Client: This site poses a two-sided chemical problem. Greasy strand residues sit beside helices that carry several acidic side chains, so a binder has to bury oil in one place and answer negative charge in another. The target is a type II toxin-antitoxin system toxin of the RelE/ParE family, from Bacteroidota, and the binder is a nanobody. Both are numbered sequentially along the chains given here, not by an antibody scheme.

Target: MADYAFLFVPIAANEYEEAFRWYEEKSVIAADGFIVAVQEAVNAVCTHPERYRNTYKNLRELTLKKYPFNLIYYIDELNKLIIIVSIYHHKRNPRRKYTKKR
Starting nanobody: QVKLEESGGGSVQTGGSLRLTCAASGRTSNIFAMGWFRQAPGKEREFVSGILTSGGRTGYADSVKGRFTISRDNAKNTVDLQMNSLKPEDTAIYYCAAKRTPIGGWPAESFDYWGQGTQVTVSS

Computed backbone of the complex, before any changes:
């Protein structure tokens, strides 16, 4: 149950950093909470990979607690990896959510 | 910036135990994860264990699962590696490392900060 590792692709890591910087400029408490919310989401999907909704092809998503972002991922079952492809803000253009540039 | 200092290394016999500690200082508030790597003579540096700074999710190399335990004390900004049932193959320089963003996961190239290393030697 706890054997899945995680991997953020470069675009997802950039989205994390962009969101973190945005909150940091507004409130250190909000930025710290964002880190916690992301890490709780990572833990949740690594512990229960198939619990969360499959919304597009092999992609699944989980909403961060108290933040308007979704963590979008797929499961690499062969390597026991959770591949996080996006930290996506709810109000962004949905077409970018699933771009192949990831 | 972030400074990492390892302690607790040393020599033990096969079957013995050691506890490594990594103390982080400086601007530690934006660290996403910390971990341990090791490098034996003539080998490439390899991942040993990692831990997220919140929630306690951990990762382990297959070669150490069940023998090593990583833990974190957020109040002290320290990460410990409890190493049990040590084997001669565990002999290496052990490096503490930290990463600012979640990029990649556990590969060494994704870590931004590194300690100086501490020697662990396991004799027969």
């Amino acid at each position: 149950m706890a054997d899945y590792a995680f991997l953020f692709v470069p675009i997802a890591a950039n989205e994390y950093e962009e969101a973190f910087r945005w909150y940091e400029e507004k409130s250190v408490i909000a930025a710290d909470g964002f880190i916690v919310a992301v890490q709780e989401a990572v833990n949740a999907v690594c512990t229960h990979p198939e619990r969360y909704r499959n919304t597009y092809k092999n992609l699944r998503e989980l909403t961060l607690k108290k933040y308007p972002f979704n963590l979008i991922y797929y499961i690499d079952e062969l390597n026991k990896l959770i591949i996080i492809v996006s930290i996506y803000h709810h109000k962004r253009n949905p077409r970018r959510k699933y771009t192949k540039k990831r | 910036q972030v400074k990492l200092e390892e302690s607790g290394g040393g020599s033990v016999q096969t079957g013995g135990s050691l506890r490594l500690t990594c103390a982080a200082s400086g601007r530690t508030s934006n660290i996403f994860a910390m971990g341990w790597f090791r490098q034996a003579p003539g080998k490439e540096r390899e991942f040993v264990s990692g831990i997220l700074t919140s929630g306690g999710r951990t990762g382990y190399a297959d070669s150490v699962k069940g023998r090593f335990t990583i833990s974190r004390d957020n109040a002290k900004n320290t990460v410990d590696l409890q190493m049990n049932s040590l084997k001669p193959e565990d002999t290496a320089i052990y490096y503490c490392a930290a990463k600012r963003t979640p990029i990649g996961g556990w590969p060494a190239e994704s870590f931004d900060y590194w300690g100086q290393g501490t020697q662990v030697t396991v004799s027969s």

What does the starting interface look like, and how far can the answers be trusted?

Consultant: The structures are modelled, and each gain or loss in binding is a computational prediction, not an observation. In the starting model, the binder's F32 and L52 lie against the target's F6, and F32 also covers Y16 and V38. Binder residues 53 and 54 hydrogen-bond to the target's Q39, and R57 reaches N43 and T47. The third loop, roughly residues 100 to 106, runs along F8, P10, A13 and E17. This starting design is the first baseline.

Client: Take the third loop first, with G to S at position 104. That glycine pairs backbone to backbone with the target's F8. What does a small polar side chain do there?

Consultant: The swap is computed to be strongly unfavorable, and the baseline stays as it is. The model finds no dependable placement for this variant, so there are no new contacts to read. A likely reason is size: glycine has no side chain, and even serine's small one may crowd a backbone that sits this close to the target.

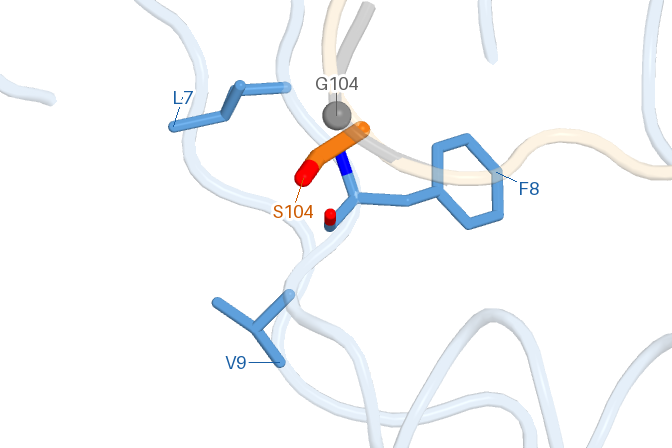
G to S at position 104 near the target's L7, F8 and V9, with the old side chain in gray, the new one in orange and the target in blue. These views use one predicted model apiece and draw its polar contacts as dashes; a bond that most other predictions lack is treated as absent in the text.

Client: The next variant makes three swaps: L to S at position 52, G to L at position 104 and G to D at position 105. In the baseline, L52 packs against the target's F6 and Q39, G104 pairs with F8, and G105 only grazes F6, L7 and F8.

Consultant: Predicted affinity decreases sharply, and none of the three is carried forward. Again the model cannot settle the complex. The variant removes a greasy side chain, adds a bulky one and introduces a negative charge, all near greasy target residues. Any of these could contribute, and this result alone can't divide the blame.

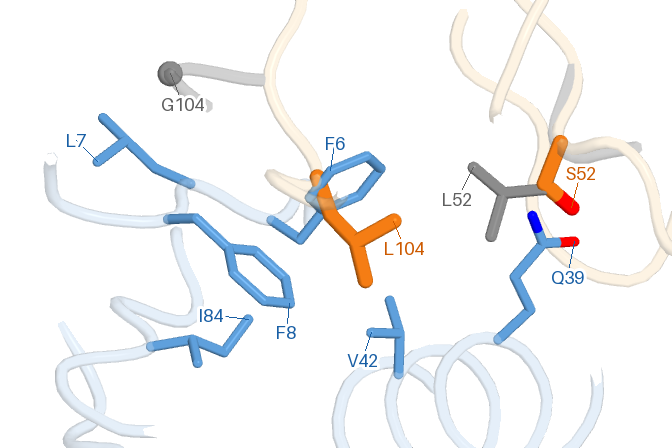
G to L at position 104 and L to S at position 52, laid onto the earlier design's pose near the target's F6, L7, F8, Q39, V42 and I84.

Client: What about F to L at position 32, in the first loop? The phenylalanine lies against the target's F6, Y16, V38 and Q39, and its backbone hydrogen-bonds to Q39.

Consultant: A large predicted loss, so F32 stays in the baseline. The variant has no reliable modelled position. Leucine is still greasy, but it is smaller and has no aromatic ring, so it probably covers F6 and Y16 less well.

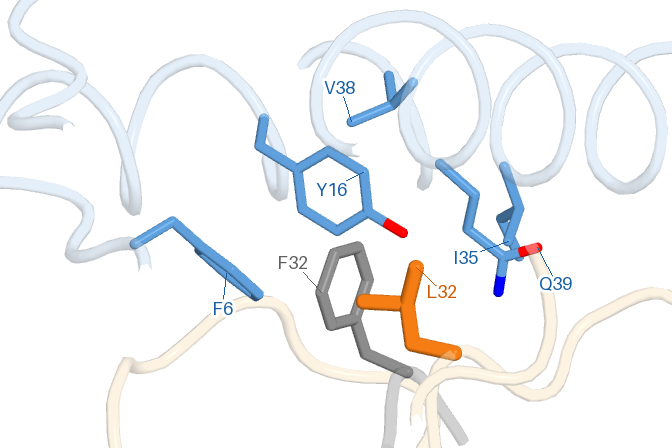
F to L at position 32 near the target's F6, Y16, I35, V38 and Q39.

Client: Now a paired variant: N to R at position 30 and R to E at position 100. N30 rests on the target's F20, while R100 forms a salt bridge with E17.

Consultant: This pair is computed to be favorable, and both swaps enter the baseline. R30 keeps the packing on F20 and adds a salt bridge with the target's E24. E100 gives up the salt bridge with E17 and is left only just within reach of Y16. The likely benefit is the positive charge placed beside acidic E24. Whether E100 helps or is merely tolerated can't be told from the pair.

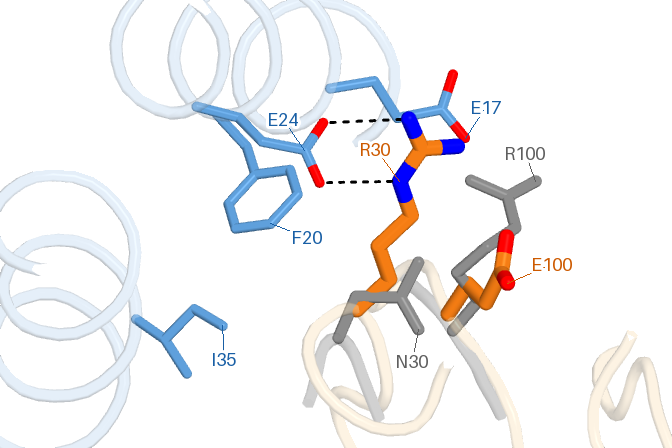
N to R at position 30 and R to E at position 100 near the target's E17, F20, E24 and I35.

Client: With R30 and E100 in place, consider I to L at position 31 and T to Y at position 101. I31 has no steady contact with the target, and T101 packs on its E17.

Consultant: Predicted affinity decreases, and the baseline is unchanged. Y101 does reach more of the target, packing on Y16 as well as E17, and L31 comes just close enough to brush I35. Those added contacts don't explain the loss, nor does the variant show which swap is responsible.

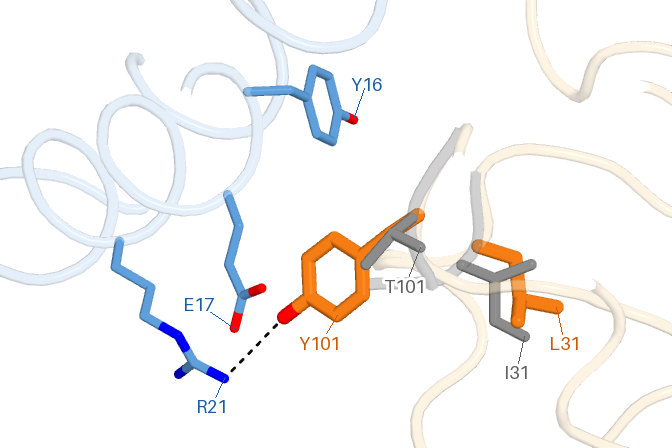
T to Y at position 101 and I to L at position 31, with the target's Y16, E17 and R21 drawn.

Client: I to G at position 103 removes a whole side chain. The isoleucine packs on the target's P10 and A13.

Consultant: That is a predicted loss, plain rather than severe, and I103 remains. G103 has only marginal contact with F8 and A13, and the binder's S54 also loses its packing on the target's Q39. The probable cause is the missing greasy side chain over P10 and A13.

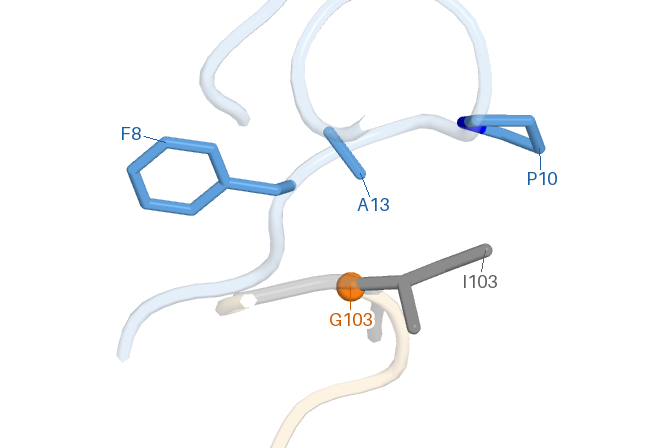
I to G at position 103 near the target's F8, P10 and A13.

Client: Next, three together: R to T at position 57, P to M at position 102 and G to L at position 105. In the current baseline, R57 forms a salt bridge with the target's D3, hydrogen-bonds to N43 and T47, and packs on C46. P102 sits on F8, A13 and Y16, while G105 has slight contact with F6.

Consultant: The variant is computed to be strongly unfavorable, and all three original residues stay. No trustworthy arrangement emerges from the model. Threonine is short and uncharged, so it can't replace arginine's salt bridge with D3, which may be part of the problem. The swaps at 102 and 105 are equally open to suspicion.

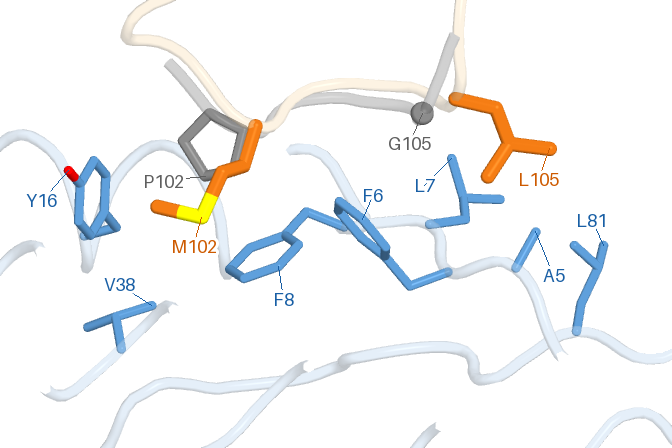
P to M at position 102 and G to L at position 105 near the target's A5, F6, L7, F8, Y16, V38 and L81.

Client: A related pair leaves position 105 alone: R to V at position 57 and P to L at position 102. The old contacts are those just described.

Consultant: Here too the predicted loss is large, and neither swap is kept. The modelled complex remains unresolved. Valine, like threonine, lacks the charge to answer D3 and the polar groups to reach N43 and T47, a plausible contributor. But P102 changes at the same time, so neither position is isolated.

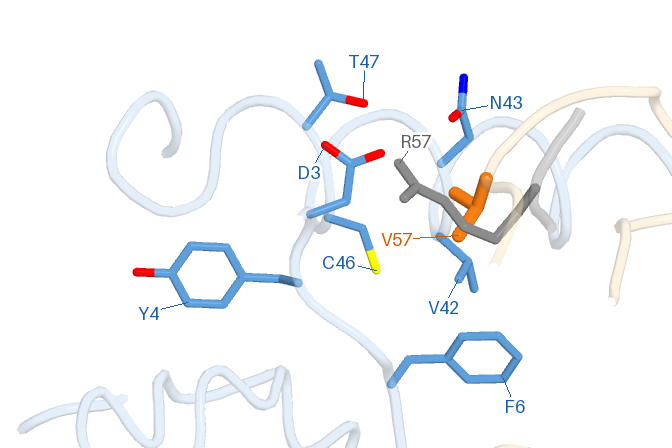
R to V at position 57 near the target's D3, Y4, F6, V42, N43, C46 and T47.

Client: Back to the first loop, with S to R at position 29. The serine makes only slight contact with the target's F20, E24, D32 and I35.

Consultant: Predicted affinity increases, and R29 joins the baseline. The new side chain packs on the target's V28 and forms a salt bridge with D32. Because this is a single swap, the predicted gain belongs to it, and the likely reason is opposite charge: a long positive side chain meeting an acid that serine could not pair with.

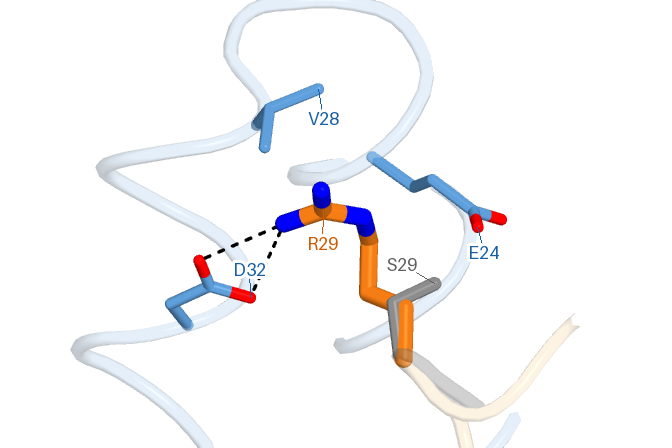
S to R at position 29 near the target's E24, V28 and D32.

Client: Does a lysine serve at that spot? This variant has R to K at position 29, plus L to S at position 52 and T to N at position 53. R29 has the contacts just named, L52 packs on the target's F6 and Q39, and T53 hydrogen-bonds to Q39 through both backbone and side chain.

Consultant: The trio is computed to be strongly unfavorable, so the baseline holds. With no stable placement to inspect, the lysine question stays open: K29 keeps the positive charge, and the loss could come from elsewhere. Replacing L52 with a small polar residue beside F6 is one reasonable suspect.

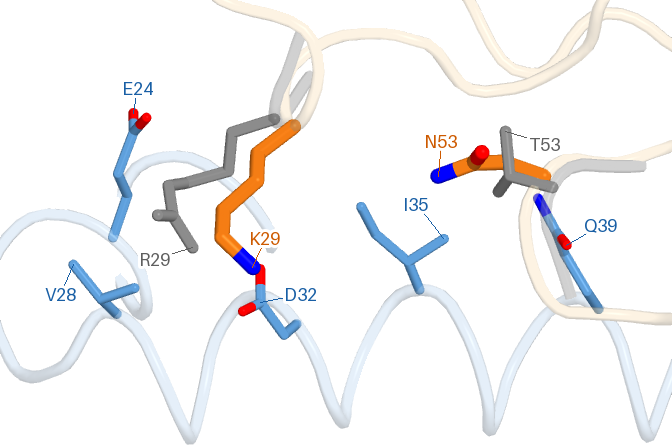
R to K at position 29 and T to N at position 53, laid onto the earlier design's pose near the target's E24, V28, D32, I35 and Q39.

Client: Try acids in the second loop: L to E at position 52 and G to E at position 56. L52 covers the target's F6 and Q39, and G56 lies at the edge of N43.

Consultant: A large predicted loss; neither glutamate is carried forward. This time the contacts can be read. E52 still packs on Q39 but no longer on F6. E56 hydrogen-bonds to and packs on N43, yet sits near the target's E40, a like charge. R57 gains packing on F6 but loses its salt bridge with D3, F32 loses V38, and T53 loses a hydrogen bond to Q39. The likely trouble is negative charge placed beside grease and beside another acid, though the two swaps can't be ranked.

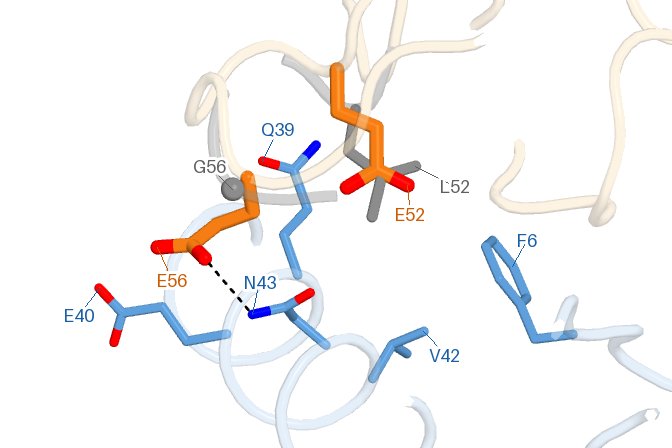
L to E at position 52 and G to E at position 56 near the target's F6, Q39, E40, V42 and N43.

Client: Then isolate one: L to S at position 52 and nothing else. The leucine's partners are still F6 and Q39.

Consultant: Even alone, this swap brings a sharp decrease in predicted affinity, and L52 stays. The model gives no firm position for the complex. Serine is small and polar, so it probably leaves F6 without a greasy partner. This swap was also in two earlier variants with large predicted losses, and it would be enough to account for much of them.

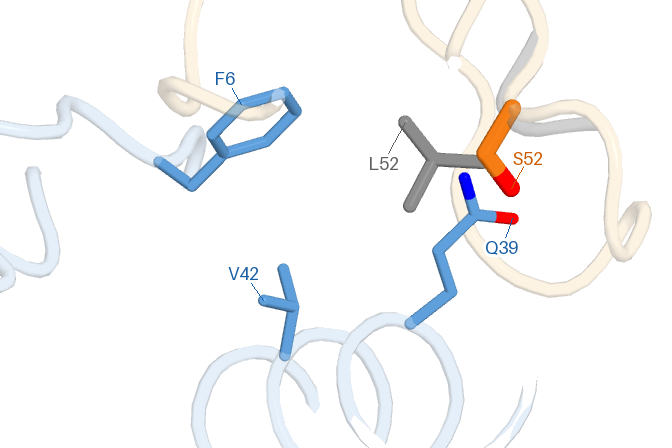
L to S at position 52, laid onto the earlier design's pose near the target's F6, Q39 and V42.

Client: Perhaps a larger side chain suits that position. This variant pairs L to Y at position 52 with R to I at position 57. The arginine bridges to the target's D3, hydrogen-bonds to N43 and T47, and packs on N43.

Consultant: The pair is computed to be strongly unfavorable, and both old residues remain. The modelled placement is too uncertain to interpret. Isoleucine cannot supply arginine's charge, which may matter, but tyrosine at 52 is untested on its own here.

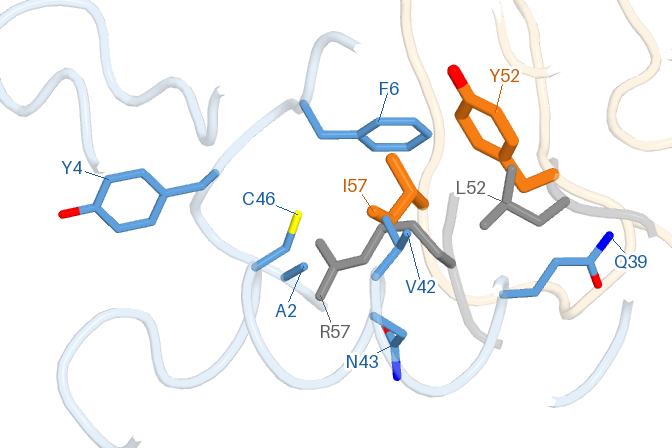
R to I at position 57 and L to Y at position 52 near the target's A2, Y4, F6, Q39, V42, N43 and C46.

Client: What of S to D at position 110, late in the third loop? The serine has no steady contact with the target.

Consultant: This one is computed to be neutral, and the baseline keeps its serine. D110 has no steady contact either, so a negligible change is what one would expect from a side chain lying away from the interface.

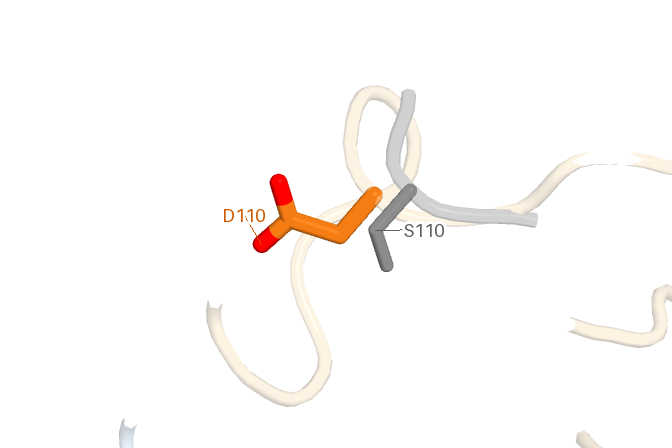
S to D at position 110, with no target residue close enough to be drawn.

Client: R to K at position 30 tests the earlier arginine. R30 packs on the target's F20 and bridges to E24.

Consultant: Predicted affinity is essentially unchanged, and R30 is retained. K30 still packs on F20, but its salt bridge with E24 is absent from the model, as is the one between the binder's R57 and the target's D3. Lysine keeps the positive charge near E24, which may be why the lost contacts carry no clear predicted penalty.

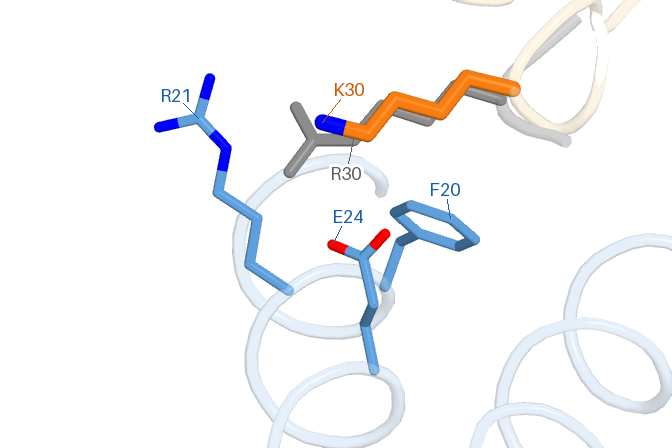
R to K at position 30 near the target's F20, R21 and E24.

Client: Three more together: T to V at position 53, T to S at position 101 and I to Y at position 103. T53 makes backbone and side-chain hydrogen bonds to the target's Q39, T101 packs on E17, and I103 packs on P10 and A13.

Consultant: The combination shows a predicted gain, and all three swaps enter the baseline. V53 keeps the backbone hydrogen bond to Q39 but loses the side-chain one. S101 hydrogen-bonds to E17, and Y103 extends the packing to V9 while holding P10 and A13. Tyrosine's larger aromatic surface is a plausible source of the gain, but the contributions can't be separated.

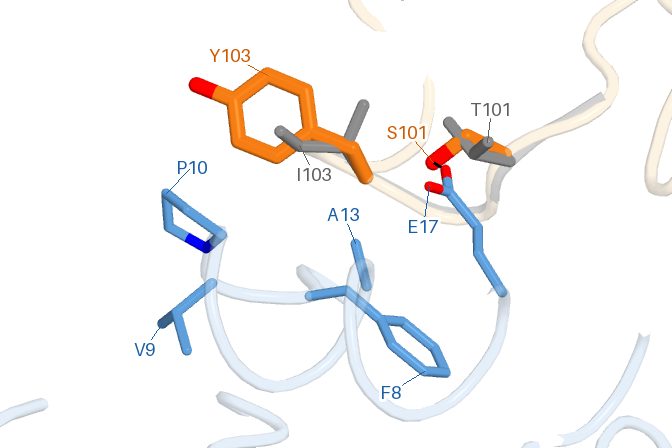
I to Y at position 103 and T to S at position 101 near the target's F8, V9, P10, A13 and E17.

Client: Now bulkier, greasier residues: S to L at position 54, S to F at position 101 and G to F at position 104. S54 hydrogen-bonds to and packs on the target's Q39, S101 hydrogen-bonds to E17, and G104 has its backbone pairing with F8.

Consultant: A large predicted loss, and none is adopted. The whole binder shifts. L54 packs on F6, Q39 and V42, F101 on Y16, E17, F20 and R21, and F104 on L7, but the hydrogen bonds at all three positions go. R29 loses V28 and D32, F32 loses Y16, and the binder's R27 picks up D32 instead. Y103 gains N14 and a hydrogen bond to E17. Added bulk probably forces the shift, though which swap drives it is unclear.

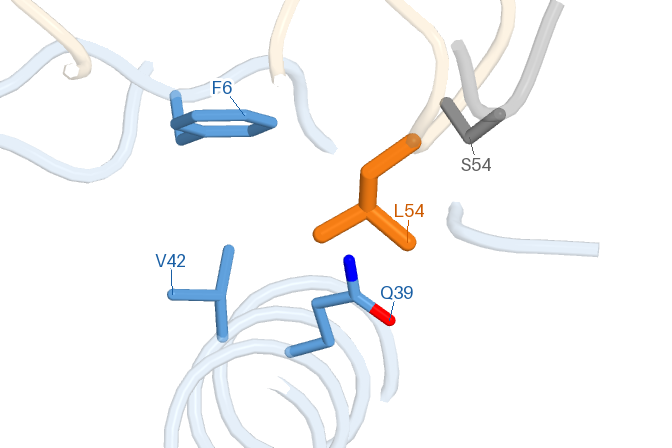
S to L at position 54, with the old binder laid onto the new pose, near the target's F6, Q39 and V42.

Client: Consider R to N at position 30 with Y to V at position 103. R30 has F20 and E24 as partners; Y103 has V9, P10 and A13.

Consultant: Predicted affinity decreases, and the baseline stands. N30 keeps F20 but loses the salt bridge with E24, while V103 keeps P10 and A13 but not V9. F32 gains packing on F8. Lost charge at one position and lost size at the other both fit the result, in unknown proportion.

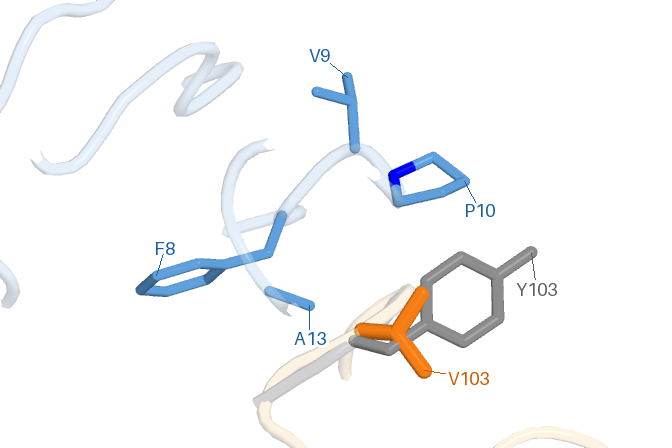
Y to V at position 103 near the target's F8, V9, P10 and A13.

Client: And I to D at position 31, L to F at position 52 and Y to W at position 103? I31 only skims the target's I35, L52 packs on F6 and Q39, and Y103 has the contacts just listed.

Consultant: The variant is computed to be unfavorable, and the baseline is kept. F52 adds V42 to its old partners, but W103 retains only P10, and D31 still just skims I35. The salt bridges from R29 to D32 and R30 to E24 disappear, as does V53's backbone hydrogen bond to Q39. An acid at 31 may compete for the neighboring arginines, but the other swaps could matter as much.

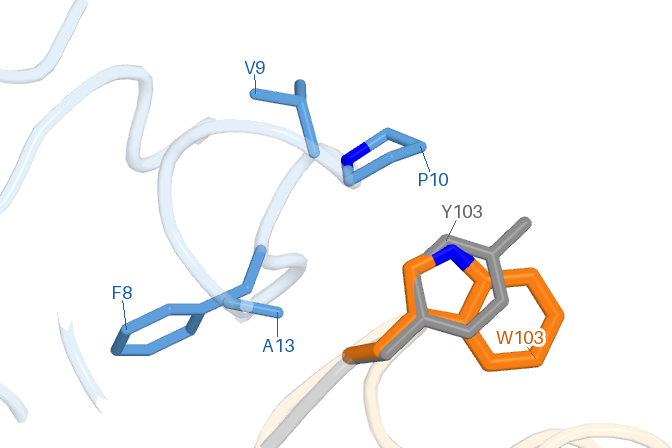
Y to W at position 103 near the target's F8, V9, P10 and A13.

Client: Which design stands as the overall best?

Consultant: The one carrying R29, R30, V53, E100, S101 and Y103, with a large predicted gain over the start. Its model also shows the binder's K65 bridging to the target's D3, and R57's side chain hydrogen-bonding to the backbone of Y4.

Best design: QVKLEESGGGSVQTGGSLRLTCAASGRTRRIFAMGWFRQAPGKEREFVSGILVSGGRTGYADSVKGRFTISRDNAKNTVDLQMNSLKPEDTAIYYCAAKESPYGGWPAESFDYWGQGTQVTVSS

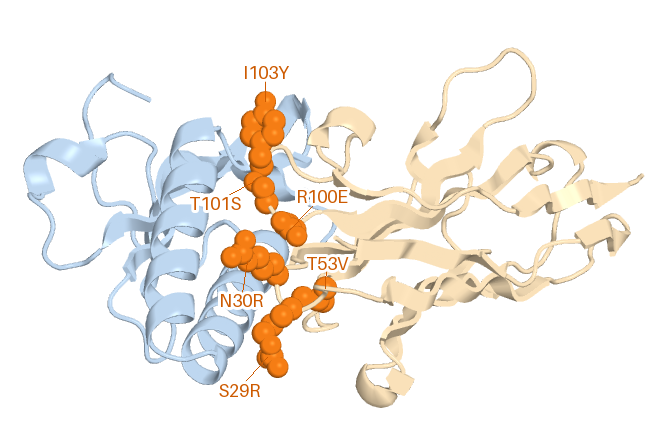
The whole complex, with the target in pale blue, the binder in pale orange and the side chains that differ from the start as orange spheres.

Client: What, then, does this target want from a binder?

Consultant: The predictions favor greasy side chains over the target's F6: phenylalanine at 32 and leucine at 52. Leucine at 32 and serine at 52 each bring a large predicted loss alone, and no other residue tried at 52 does better, though those came with companions. Beside the acidic helix, they favor positive charge: arginine at 29 for D32, and arginine or lysine at 30 near E24.

At 103, a sizeable side chain over P10 and A13 is favored. Glycine alone loses, and tyrosine is the best seen, though it arrived with two other swaps. Position 104 is best left as glycine: serine alone is strongly unfavorable in the model, and larger residues appear only in losing combinations. Keeping R57 and P102 is the cautious choice, since every variant that changes them is predicted to lose badly, but neither was changed alone. Small polar serine at 54 and 101 fits the hydrogen bonds to Q39 and E17, with the same reservation.

What to avoid, on these predictions, is a small polar residue or an acid against F6, bulk where the third loop's backbone meets F8, and new negative charge near E40. More contacts are not a goal in themselves, as several variants gain some and are still predicted to bind less well.